Mutating an antibody against a gamma-butyrobetaine hydroxylase-like domain

The target is a gamma-butyrobetaine hydroxylase-like N-terminal domain-containing protein from Alphaproteobacteria.

Target sequence: MSSNRNKKKYPLEISYSKKNKTLTVFFSNDENYKLSAEYLRISSPSAEVQTHNPQTRLFVPGKRYVDISNIEKVGNYAIRIVFNDGHDTGIYTWEYLYELGSDFEKNWNTYTKGLEKRNLSRELG

Starting antibody Fv, numbered sequentially along each chain: VH: QVQLVQSGAEVKKPGASVKVSCKASGYSLKNANDHWVRQAPGQGLEWMGTIYLYTGITNYAQKFQGRVSMTRDTSTSTVYMELSSLRYEDTAVYYCARLVYGQGDDYKWSSELIRWYWGQGTLVTVSS VL: QSVLTQPASVSGSPGQSITISCTGTSSNIGRYGAVSWYQQHPGKAPKLMIYEDSNRPSGVSSRFSGSKSGNTASLTISGLQAEDEADYYCFSDAGIETYVFGGGTKLTVL

This is the structural model for those sequences.
């Protein structure tokens, strides 16, 4: 009877709606997150987006209308997301997807303020 | 339904290369990865590498890095594994195994949708 | 990459239960959902019996179950039958987009 209380958070289902441009992740702890393609794109865990130097962190502009072309299963622990802008270097672990869902408000505010500070925009330029 | 048919048995000399094909019928490449696995006579299974069929991205076991190349031809639904600089110990049955993990144009994944398919195996014999 | 350790052989009598172990590290077996189990009869391609540590594919008997504790995965076969006599391999994620098989276990049904 104790096994359910110690379950690691992992997805029971992942689905992408091309109409809404949202990835829905239903986790084993009954939490359900909808993650926009834009949010996933600007949060990509690739080295190009997640630089080691905070002063050179890439706040990727112009992704408001980005779409996901496909999602590839990486082992039993992650997905690769292929975006229609050609970006395919991000591998999103289950832990990272959960973090993106649970920390959306914080992460989104950081992103939009980062764009504003740099005179950049979500819009295609 | 996915059915994997591999190319026929081959006999090669040391130093040569072999290219094994794995062809599927009645499927979409969009939501699939191929693994290549070999088994020397009387030995266990050995993972050689993976090719992601949508992107073409490959990852190889360190043992085979530099000798193996995996490619796919989306127009013919065929995946290829080429092993170069053959040695006697490369004599084995070579399997392709395909993981299918989604349906339709919209990606949808759940444990119930995952399917694995195996080719019949291809015997490659390296002898002088 | 670490090598996964399986016993070379196990045996049991018809109707009994047996367990086959597969031990690795936190980098492979210990990762969530990393473990699959394959059955192979002589001259045949491997057949998937368990995936994602404990999930059973459609068409696989409920006599087969998978479990994991720390860095050791286990395949349990209850109600042993003659046709269960085969080689069994664990298979695991082994790092960034790499994988490894265990050495295999020959199951004999006496």
């Amino acid at each position: 009877m104790s096994s359910n209380r110690n379950k690691k958070k992992y997805p029971l289902e992942i689905s992408y709606s091309k109409k809404n441009k949202t990835l829905t992740v239903f986790f084993s702890n009954d939490e359900n997150y909808k993650l926009s393609a834009e949010y996933l794109r600007i949060s990509s865990p690739s080295a190009e987006v997640q630089t080691h130097n905070p002063q050179t962190r890439l706040f990727v502009p112009g992704k408001r209308y980005v779409d996901i072309s496909n999602i590839e299963k990486v082992g039993n622990y992650a997905i690769r997301i292929v975006f229609n802008d050609g970006h395919d270097t991000g591998i999103y672990t289950w832990e990272y997807l959960y973090e993106l869902g649970s920390d959306f408000e914080k992460n989104w505010n950081t992103y939009t303020k980062g764009l504003e500070k740099r005179n950049l925009s979500r819009e295609l330029g | 339904q996915v059915q994997l048919v591999q190319s026929g048995a081959e006999v090669k000399k040391p130093g040569a290369s072999v290219k094994v094909s794995c062809k599927a019928s009645g499927y979409s490449l969009k939501n699939a990865n191929d693994h290549w696995v070999r088994q020397a006579p009387g030995q266990g299974l050995e993972w050689m590498g993976t090719i992601y069929l949508y992107t073409g991205i490959t990852n190889y076991a360190q043992k085979f890095q530099g000798r193996v190349s995996m490619t796919r031809d989306t127009s013919t639904s065929t995946v290829y594994m080429e092993l170069s600089s053959l040695r006697y110990e490369d004599t084995a049955v070579y399997y392709c195994a395909r993981l299918v993990y989604g349906q339709g144009d919209d990606y949808k994944w759940s444990s119930e949708l995952i399917r694995w398919y195996w080719g019949q195996g291809t015997l490659v014999t390296v002898s002088s | 990459q670490s090598v996964l350790t399986q016993p070379a052989s196990v045996s049991g009598s018809p109707g009994q239960s047996i367990t086959i172990s597969c031990t690795g590290t936190s980098s492979n077996i210990g990762r969530y959902g990393a473990v699959s189990w394959y059955q192979q009869h002589p001259g045949k391609a491997p057949k998937l019996m368990i995936y994602e540590d404990s999930n059973r594919p459609s068409g696989v008997s409920s006599r087969f179950s998978g479990s994991k504790s720390g860095n050791t995965a286990s395949l349990t076969i209850s109600g042993l039958q003659a046709e269960d006599e085969a080689d069994y391999y664990c298979f695991s994620d082994a790092g960034i987009e790499t994988y490894v098989f265990g050495g295999g276990t020959k199951l004999t049904v006496l």

All structures and binding outcomes described here are computed predictions, and none has been measured.

The first variant is H:Tyr101→Glu (H: marks the heavy chain, L: the light chain, and target residues have no prefix). This CDR-H3 tyrosine rests against target Glu72 and Lys73. The mutation is predicted to be deleterious, so the starting design remains the best design so far. The glutamate forms a salt bridge with Lys73 but leaves Glu72, and H:Asn33 loses its hydrogen bond to the Lys73 backbone. The new charge pair apparently does not repay the loss of the ring.

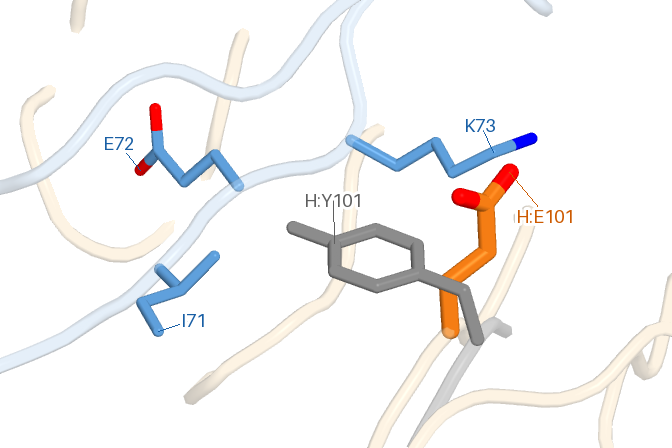
H:Tyr101→Glu beside Ile71, Glu72 and Lys73, with the old side chain gray, the new one orange and target residues blue. Here and below, any dashes link polar atoms that lie close in one sampled model; the discussion ignores those that don't recur across predictions.

The next variant combines H:Tyr54→Leu in CDR-H2 with L:Tyr32→Val in CDR-L1. H:Tyr54 lies against Asn70, Glu72 and Val82, and its backbone hydrogen-bonds to Glu72, while L:Tyr32 touches Lys8, Tyr10 and Trp94. The pair is predicted to be very harmful and is dropped. No reliable bound arrangement emerges. Smaller side chains may leave both patches poorly covered, but their effects cannot be separated.

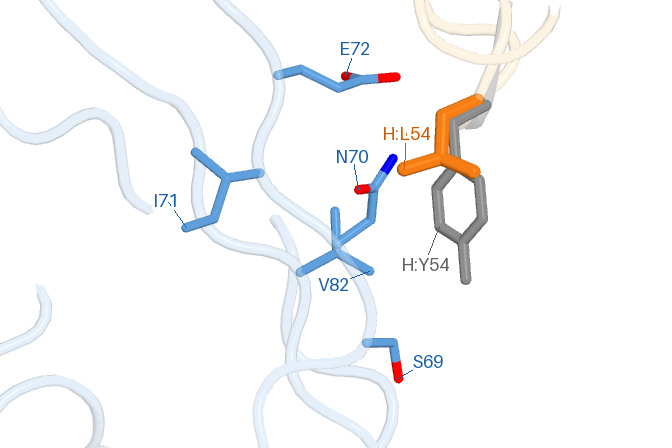
H:Tyr54→Leu, overlaid on the earlier design's pose, near target Asn70, Glu72 and Val82.

H:Ile57→Thr changes a CDR-H2 residue that leans on target Arg80. It is predicted to be strongly deleterious and is set aside. Threonine only grazes Arg80, and the hydrogen bonds from H:Lys30 to Asn70 and from H:Asn33 to Lys73 disappear. The shorter side chain probably gives this region too little support.

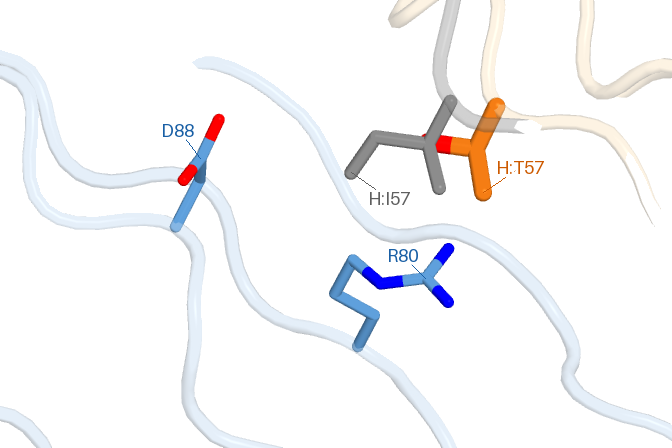
H:Ile57→Thr with target Arg80 and Asp88.

H:Tyr54→Lys replaces the ring that covers Asn70, Glu72 and Val82, this time with no second mutation. It is predicted to be very harmful and is discarded. The antibody again cannot be placed with confidence. Lysine could in principle pair with Glu72, but a flexible, charged chain seems a poor substitute for a broad aromatic face.

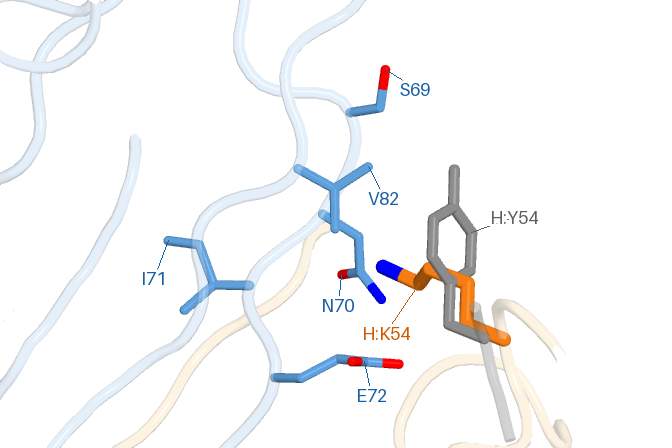
H:Tyr54→Lys, overlaid on the earlier design's pose, near target Asn70, Glu72 and Val82.

In CDR-L1, L:Gly33→Ala adds a methyl group to a residue whose backbone hydrogen-bonds to Asn76. The change is predicted to be harmful, so glycine stays. Alanine hardly reaches Asn76, and the hydrogen bond is gone, as are the contacts of H:Tyr54 with Glu72. The methyl may shift the fit without supplying a useful contact of its own.

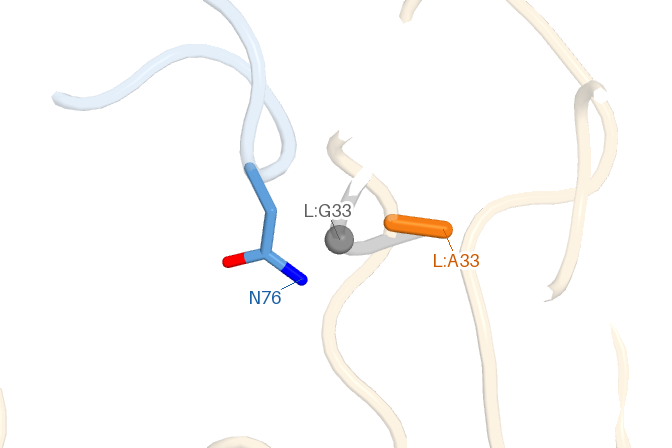
L:Gly33→Ala next to target Asn76.

L:Asp93→Ser alters a CDR-L3 residue that hydrogen-bonds to the Asn76 backbone and touches Tyr77. Predicted to be deleterious, it is not kept. Serine still meets Tyr77 but lacks the hydrogen bond, perhaps because it is too short. Nearby, L:Arg31 comes away from Tyr77 and L:Tyr32 from Lys8.

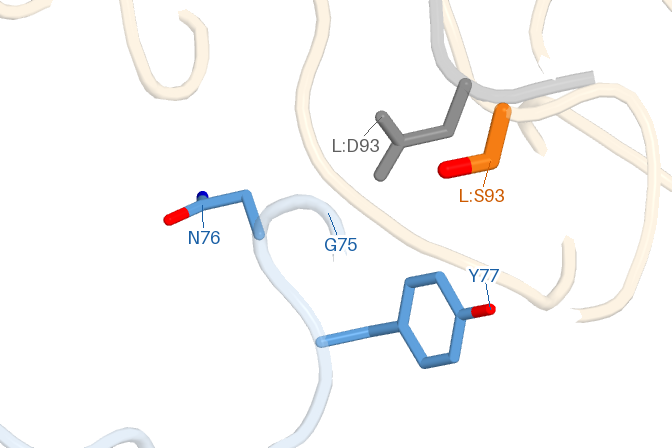
L:Asp93→Ser with target Gly75, Asn76 and Tyr77.

L:Arg31→Glu reverses the charge of a CDR-L1 residue lying against Tyr77. It is predicted to be neutral, and the best design so far is unchanged. Glutamate exchanges the Tyr77 contact for a salt bridge with Lys8, while L:Asp93 loses its bond to the Asn76 backbone. The gain and the losses plausibly cancel.

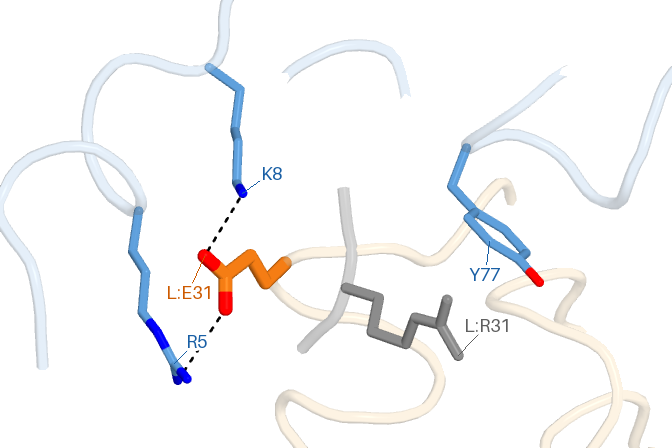
L:Arg31→Glu among target Arg5, Lys8 and Tyr77.

Another variant pairs H:Tyr52→Lys with L:Arg31→Lys. The CDR-H2 tyrosine contacts Glu72, Val74 and Arg80, and the arginine contacts Tyr77. Together the mutations are predicted to be strongly deleterious, and neither is retained. There is no dependable model of this complex. Replacing a ring with a positive charge near Arg80 is a possible cause, though the light-chain mutation may contribute.

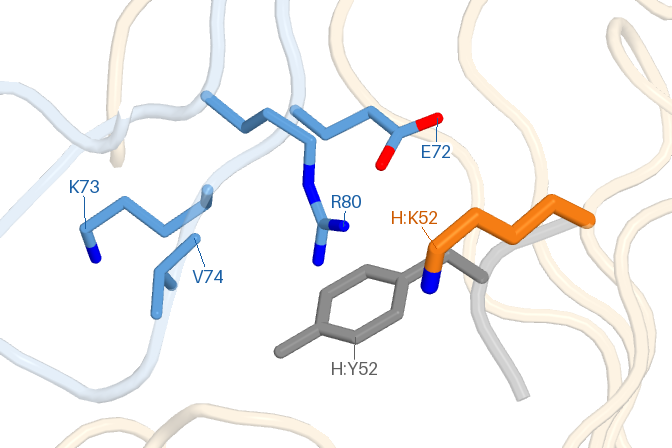
H:Tyr52→Lys with target Glu72, Lys73, Val74 and Arg80.

H:Ile57→Arg puts a long, positive side chain where isoleucine meets Arg80. This is predicted to be beneficial, and the variant becomes the best design so far. Arginine still lies along Arg80 and also reaches Asp88, forming a salt bridge and a hydrogen bond to its backbone. That added reach appears to outweigh both the neighboring like charge and the loss of contact between H:Tyr54 and Glu72.

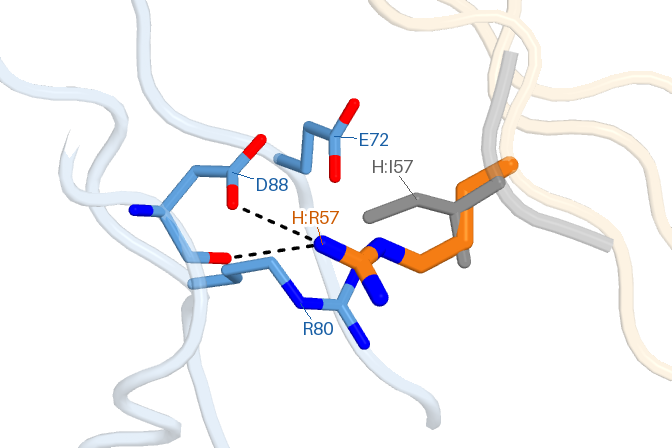
H:Ile57→Arg with target Glu72, Arg80 and Asp88.

With H:Arg57 carried forward, L:Tyr99→Trp enlarges a CDR-L3 residue that touches Gly75 and hydrogen-bonds to its backbone. The mutation is predicted to be harmful and is dropped. Tryptophan keeps the contact without the bond, and H:Trp109 pulls away from Pro11 and Glu13. The tyrosine hydroxyl likely matters more here than extra ring surface.

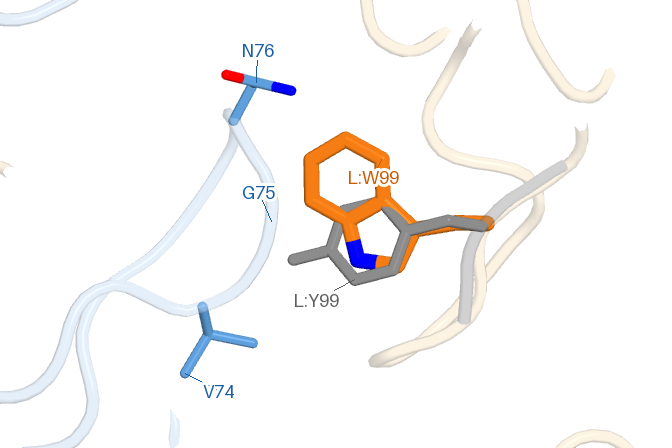
L:Tyr99→Trp beside target Val74, Gly75 and Asn76.

H:Tyr52→Gln removes a ring that, in the best design so far, sits against Glu72. It is predicted to be very harmful, so tyrosine remains. Glutamine also touches Glu72, but H:Arg57 now pairs with that residue and loses its bond to the Asp88 backbone, while H:Asn33 releases Lys73. The ring may help hold its neighbors in position.

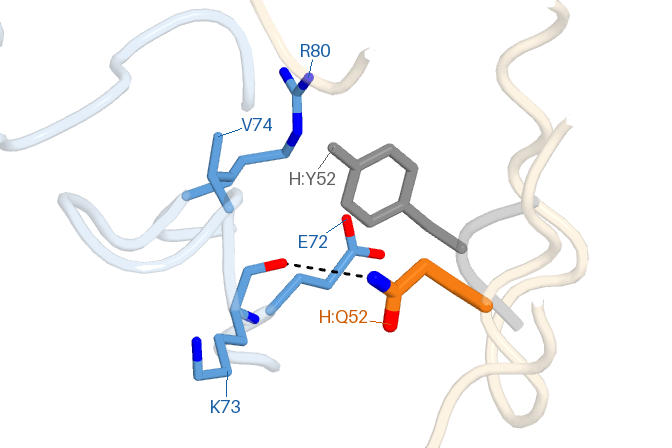
H:Tyr52→Gln with target Glu72, Lys73, Val74 and Arg80.

H:Tyr52→Arg comes together with H:Asp106→Glu. The tyrosine touches Glu72, and the CDR-H3 aspartate hydrogen-bonds to the Lys18 backbone. The combination is predicted to be strongly deleterious and is rejected. H:Arg52 forms a salt bridge with Glu72 and bonds to the Lys73 backbone, but sits close to the positive Arg80. H:Glu106 makes no lasting target contact. Neither mutation can be blamed alone, although H:Asn33 and H:Arg57 lose the same bonds as with H:Gln52, which suggests a shared cost of removing the ring.

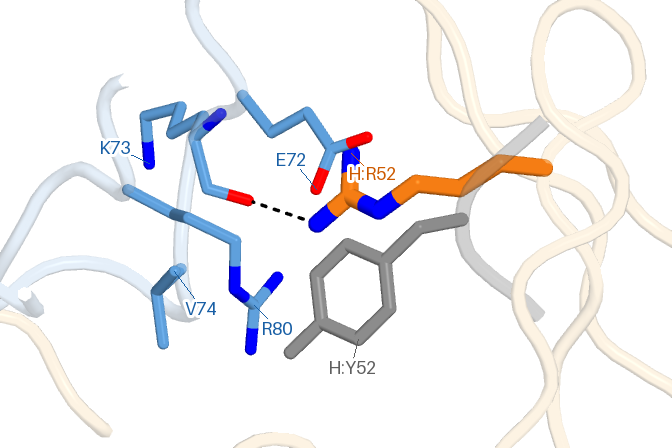
H:Tyr52→Arg near target Glu72, Lys73, Val74 and Arg80.

L:Gly33→Pro replaces a glycine that has no stable target contact in the best design so far. It is predicted to be helpful and is carried forward with H:Arg57. Proline settles against Tyr10 and H:Tyr54 regains Glu72, although some hydrogen bonds elsewhere lapse, including that from H:Arg57 to the Asp88 backbone. Unlike alanine, proline finds a new surface to rest on, and it may also stiffen the loop in a suitable shape. One unfavorable substitution therefore need not rule out a position.

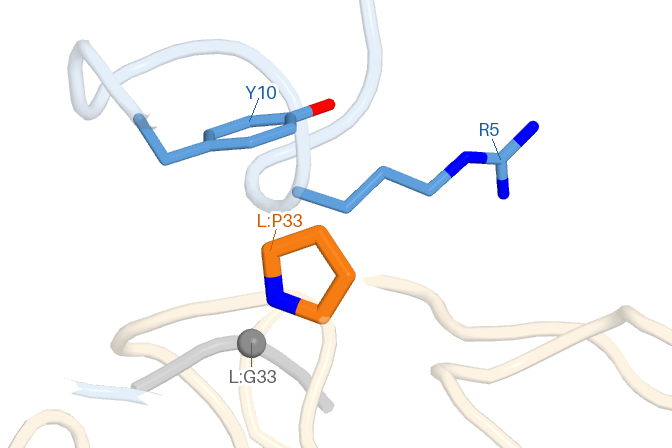
L:Gly33→Pro, with the old binder overlaid on the new pose, near target Arg5 and Tyr10.

In CDR-H1, H:Lys30→Arg changes a residue that touches Asn70 and bonds to it through its own backbone. The swap is predicted to be harmless but offers no gain, so lysine stays. Arginine keeps that bond and adds one to the Ser69 backbone, while giving up the packing against Asn70. This looks like an even trade.

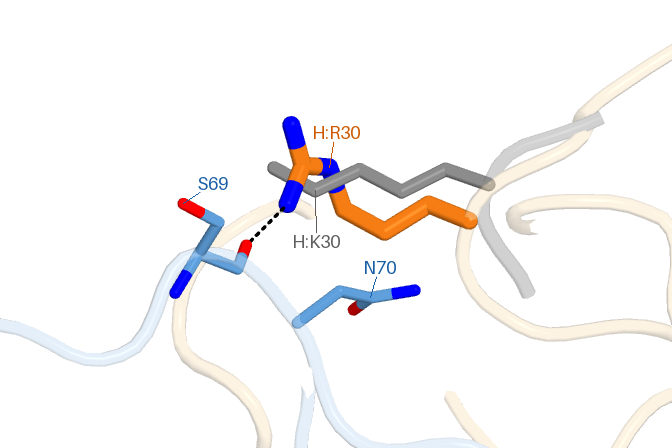
H:Lys30→Arg beside target Ser69 and Asn70.

The next variant joins H:Leu99→Glu in CDR-H3 with L:Ile29→Val in CDR-L1. The leucine only brushes Lys73, and the isoleucine has no consistent target contact. The pair is predicted to be beneficial, and both enter the best design so far. H:Glu99 lies against Lys73 and forms a salt bridge with it, while L:Val29 stays off the target. Elsewhere, H:Ile114 leaves Lys73, L:Arg31 meets Tyr77 and L:Tyr32 meets Glu95. The salt bridge is an appealing explanation because, unlike the one from H:Glu101, it costs no aromatic ring. However, valine could be adjusting CDR-L1, and no variant tests either mutation alone.

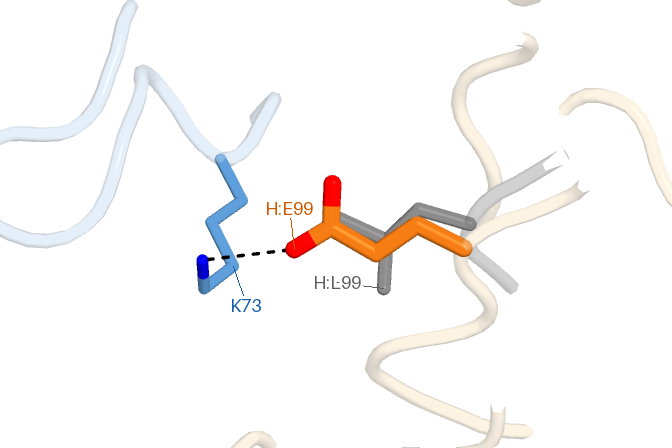
H:Leu99→Glu with target Lys73.

L:Arg31→Asp alters an arginine that now rests on Tyr77, forms a salt bridge with Glu95 and bonds through its backbone to Lys8. It is predicted to be deleterious and is not adopted. Aspartate instead hydrogen-bonds to Asn6 and touches Lys8, and L:Tyr32 loses its hold on Glu95. Glutamate here was neutral earlier, possibly because arginine then had no Glu95 bridge to lose, although the two acids also differ in length.

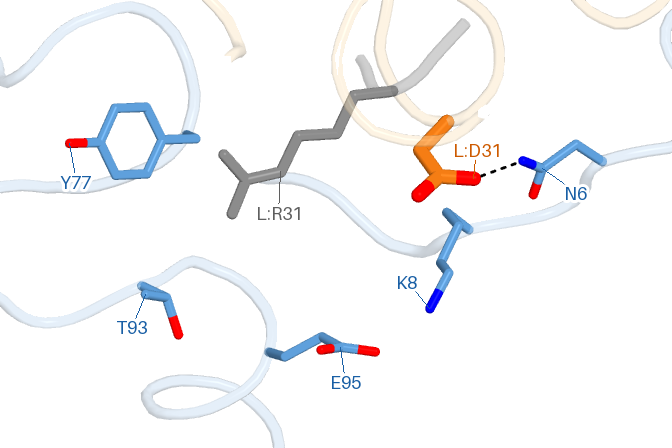
L:Arg31→Asp among target Asn6, Lys8, Tyr77 and Glu95.

H:Arg57→Thr is then combined with L:Arg31→Asp. The heavy-chain arginine contacts Arg80 and Asp88, and the light-chain one contacts Lys8, Tyr77 and Glu95. This variant is predicted to be very harmful and is discarded. Threonine touches Arg80 and aspartate touches Lys8, but the salt bridges to Asp88 and Glu95 are gone. The penalty exceeds that of L:Arg31→Asp alone, which suggests that threonine at H:57 is again costly.

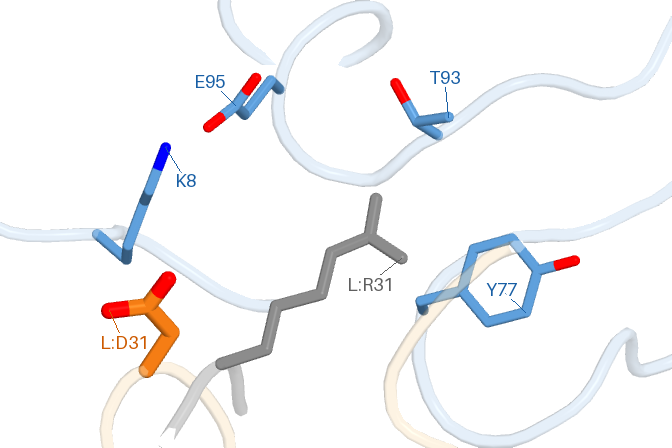
L:Arg31→Asp in the double variant, with target Lys8, Tyr77, Thr93 and Glu95.

The best design overall carries H:Ile57→Arg, H:Leu99→Glu, L:Ile29→Val and L:Gly33→Pro. Together they are predicted to be strongly beneficial relative to the start, and the interface is modelled with confidence.

Final sequence: VH: QVQLVQSGAEVKKPGASVKVSCKASGYSLKNANDHWVRQAPGQGLEWMGTIYLYTGRTNYAQKFQGRVSMTRDTSTSTVYMELSSLRYEDTAVYYCAREVYGQGDDYKWSSELIRWYWGQGTLVTVSS VL: QSVLTQPASVSGSPGQSITISCTGTSSNVGRYPAVSWYQQHPGKAPKLMIYEDSNRPSGVSSRFSGSKSGNTASLTISGLQAEDEADYYCFSDAGIETYVFGGGTKLTVL

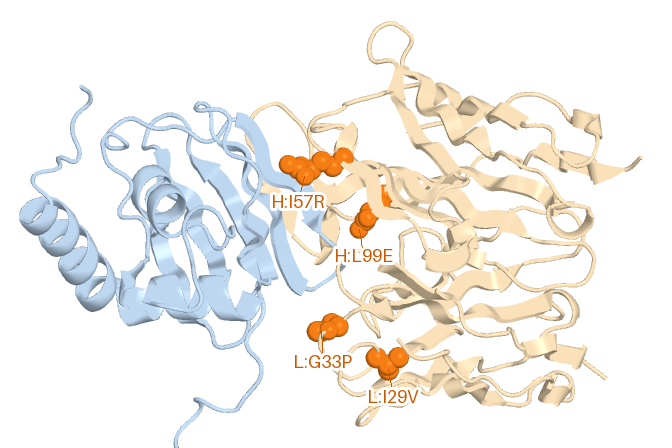
The whole final complex, with the target pale blue, the binder pale orange and side chains that differ from the start as orange spheres.

Against this target, the predictions favor aromatic cover over the strand from Asn70 to Val74, supplied by H:Tyr52, H:Tyr54 and H:Tyr101. Around these rings they favor charged side chains long enough to reach a partner: H:Arg57 for Asp88, L:Arg31 for Glu95 and probably H:Glu99 for Lys73. At the Gly75 and Asn76 loop they favor side chains that hydrogen-bond to the target backbone, as L:Tyr99 and L:Asp93 do. Near Tyr10 they favor L:Pro33, beside the broadly contacting ring of L:Tyr32. The modelled interface also rests on residues never mutated here: H:Tyr107 and H:Trp109 pair backbone to backbone with Tyr16 and Ile14, H:Lys108 forms a salt bridge with Glu13, and L:Glu97 forms one with Arg80.

The predictions disfavor threonine at H:57, aspartate at L:31, alanine at L:33, and replacements at L:93 or L:99 that give up the bonds to the target backbone. Most consistently, they disfavor trading an interface tyrosine for a charged or smaller side chain, even when the trade creates a salt bridge.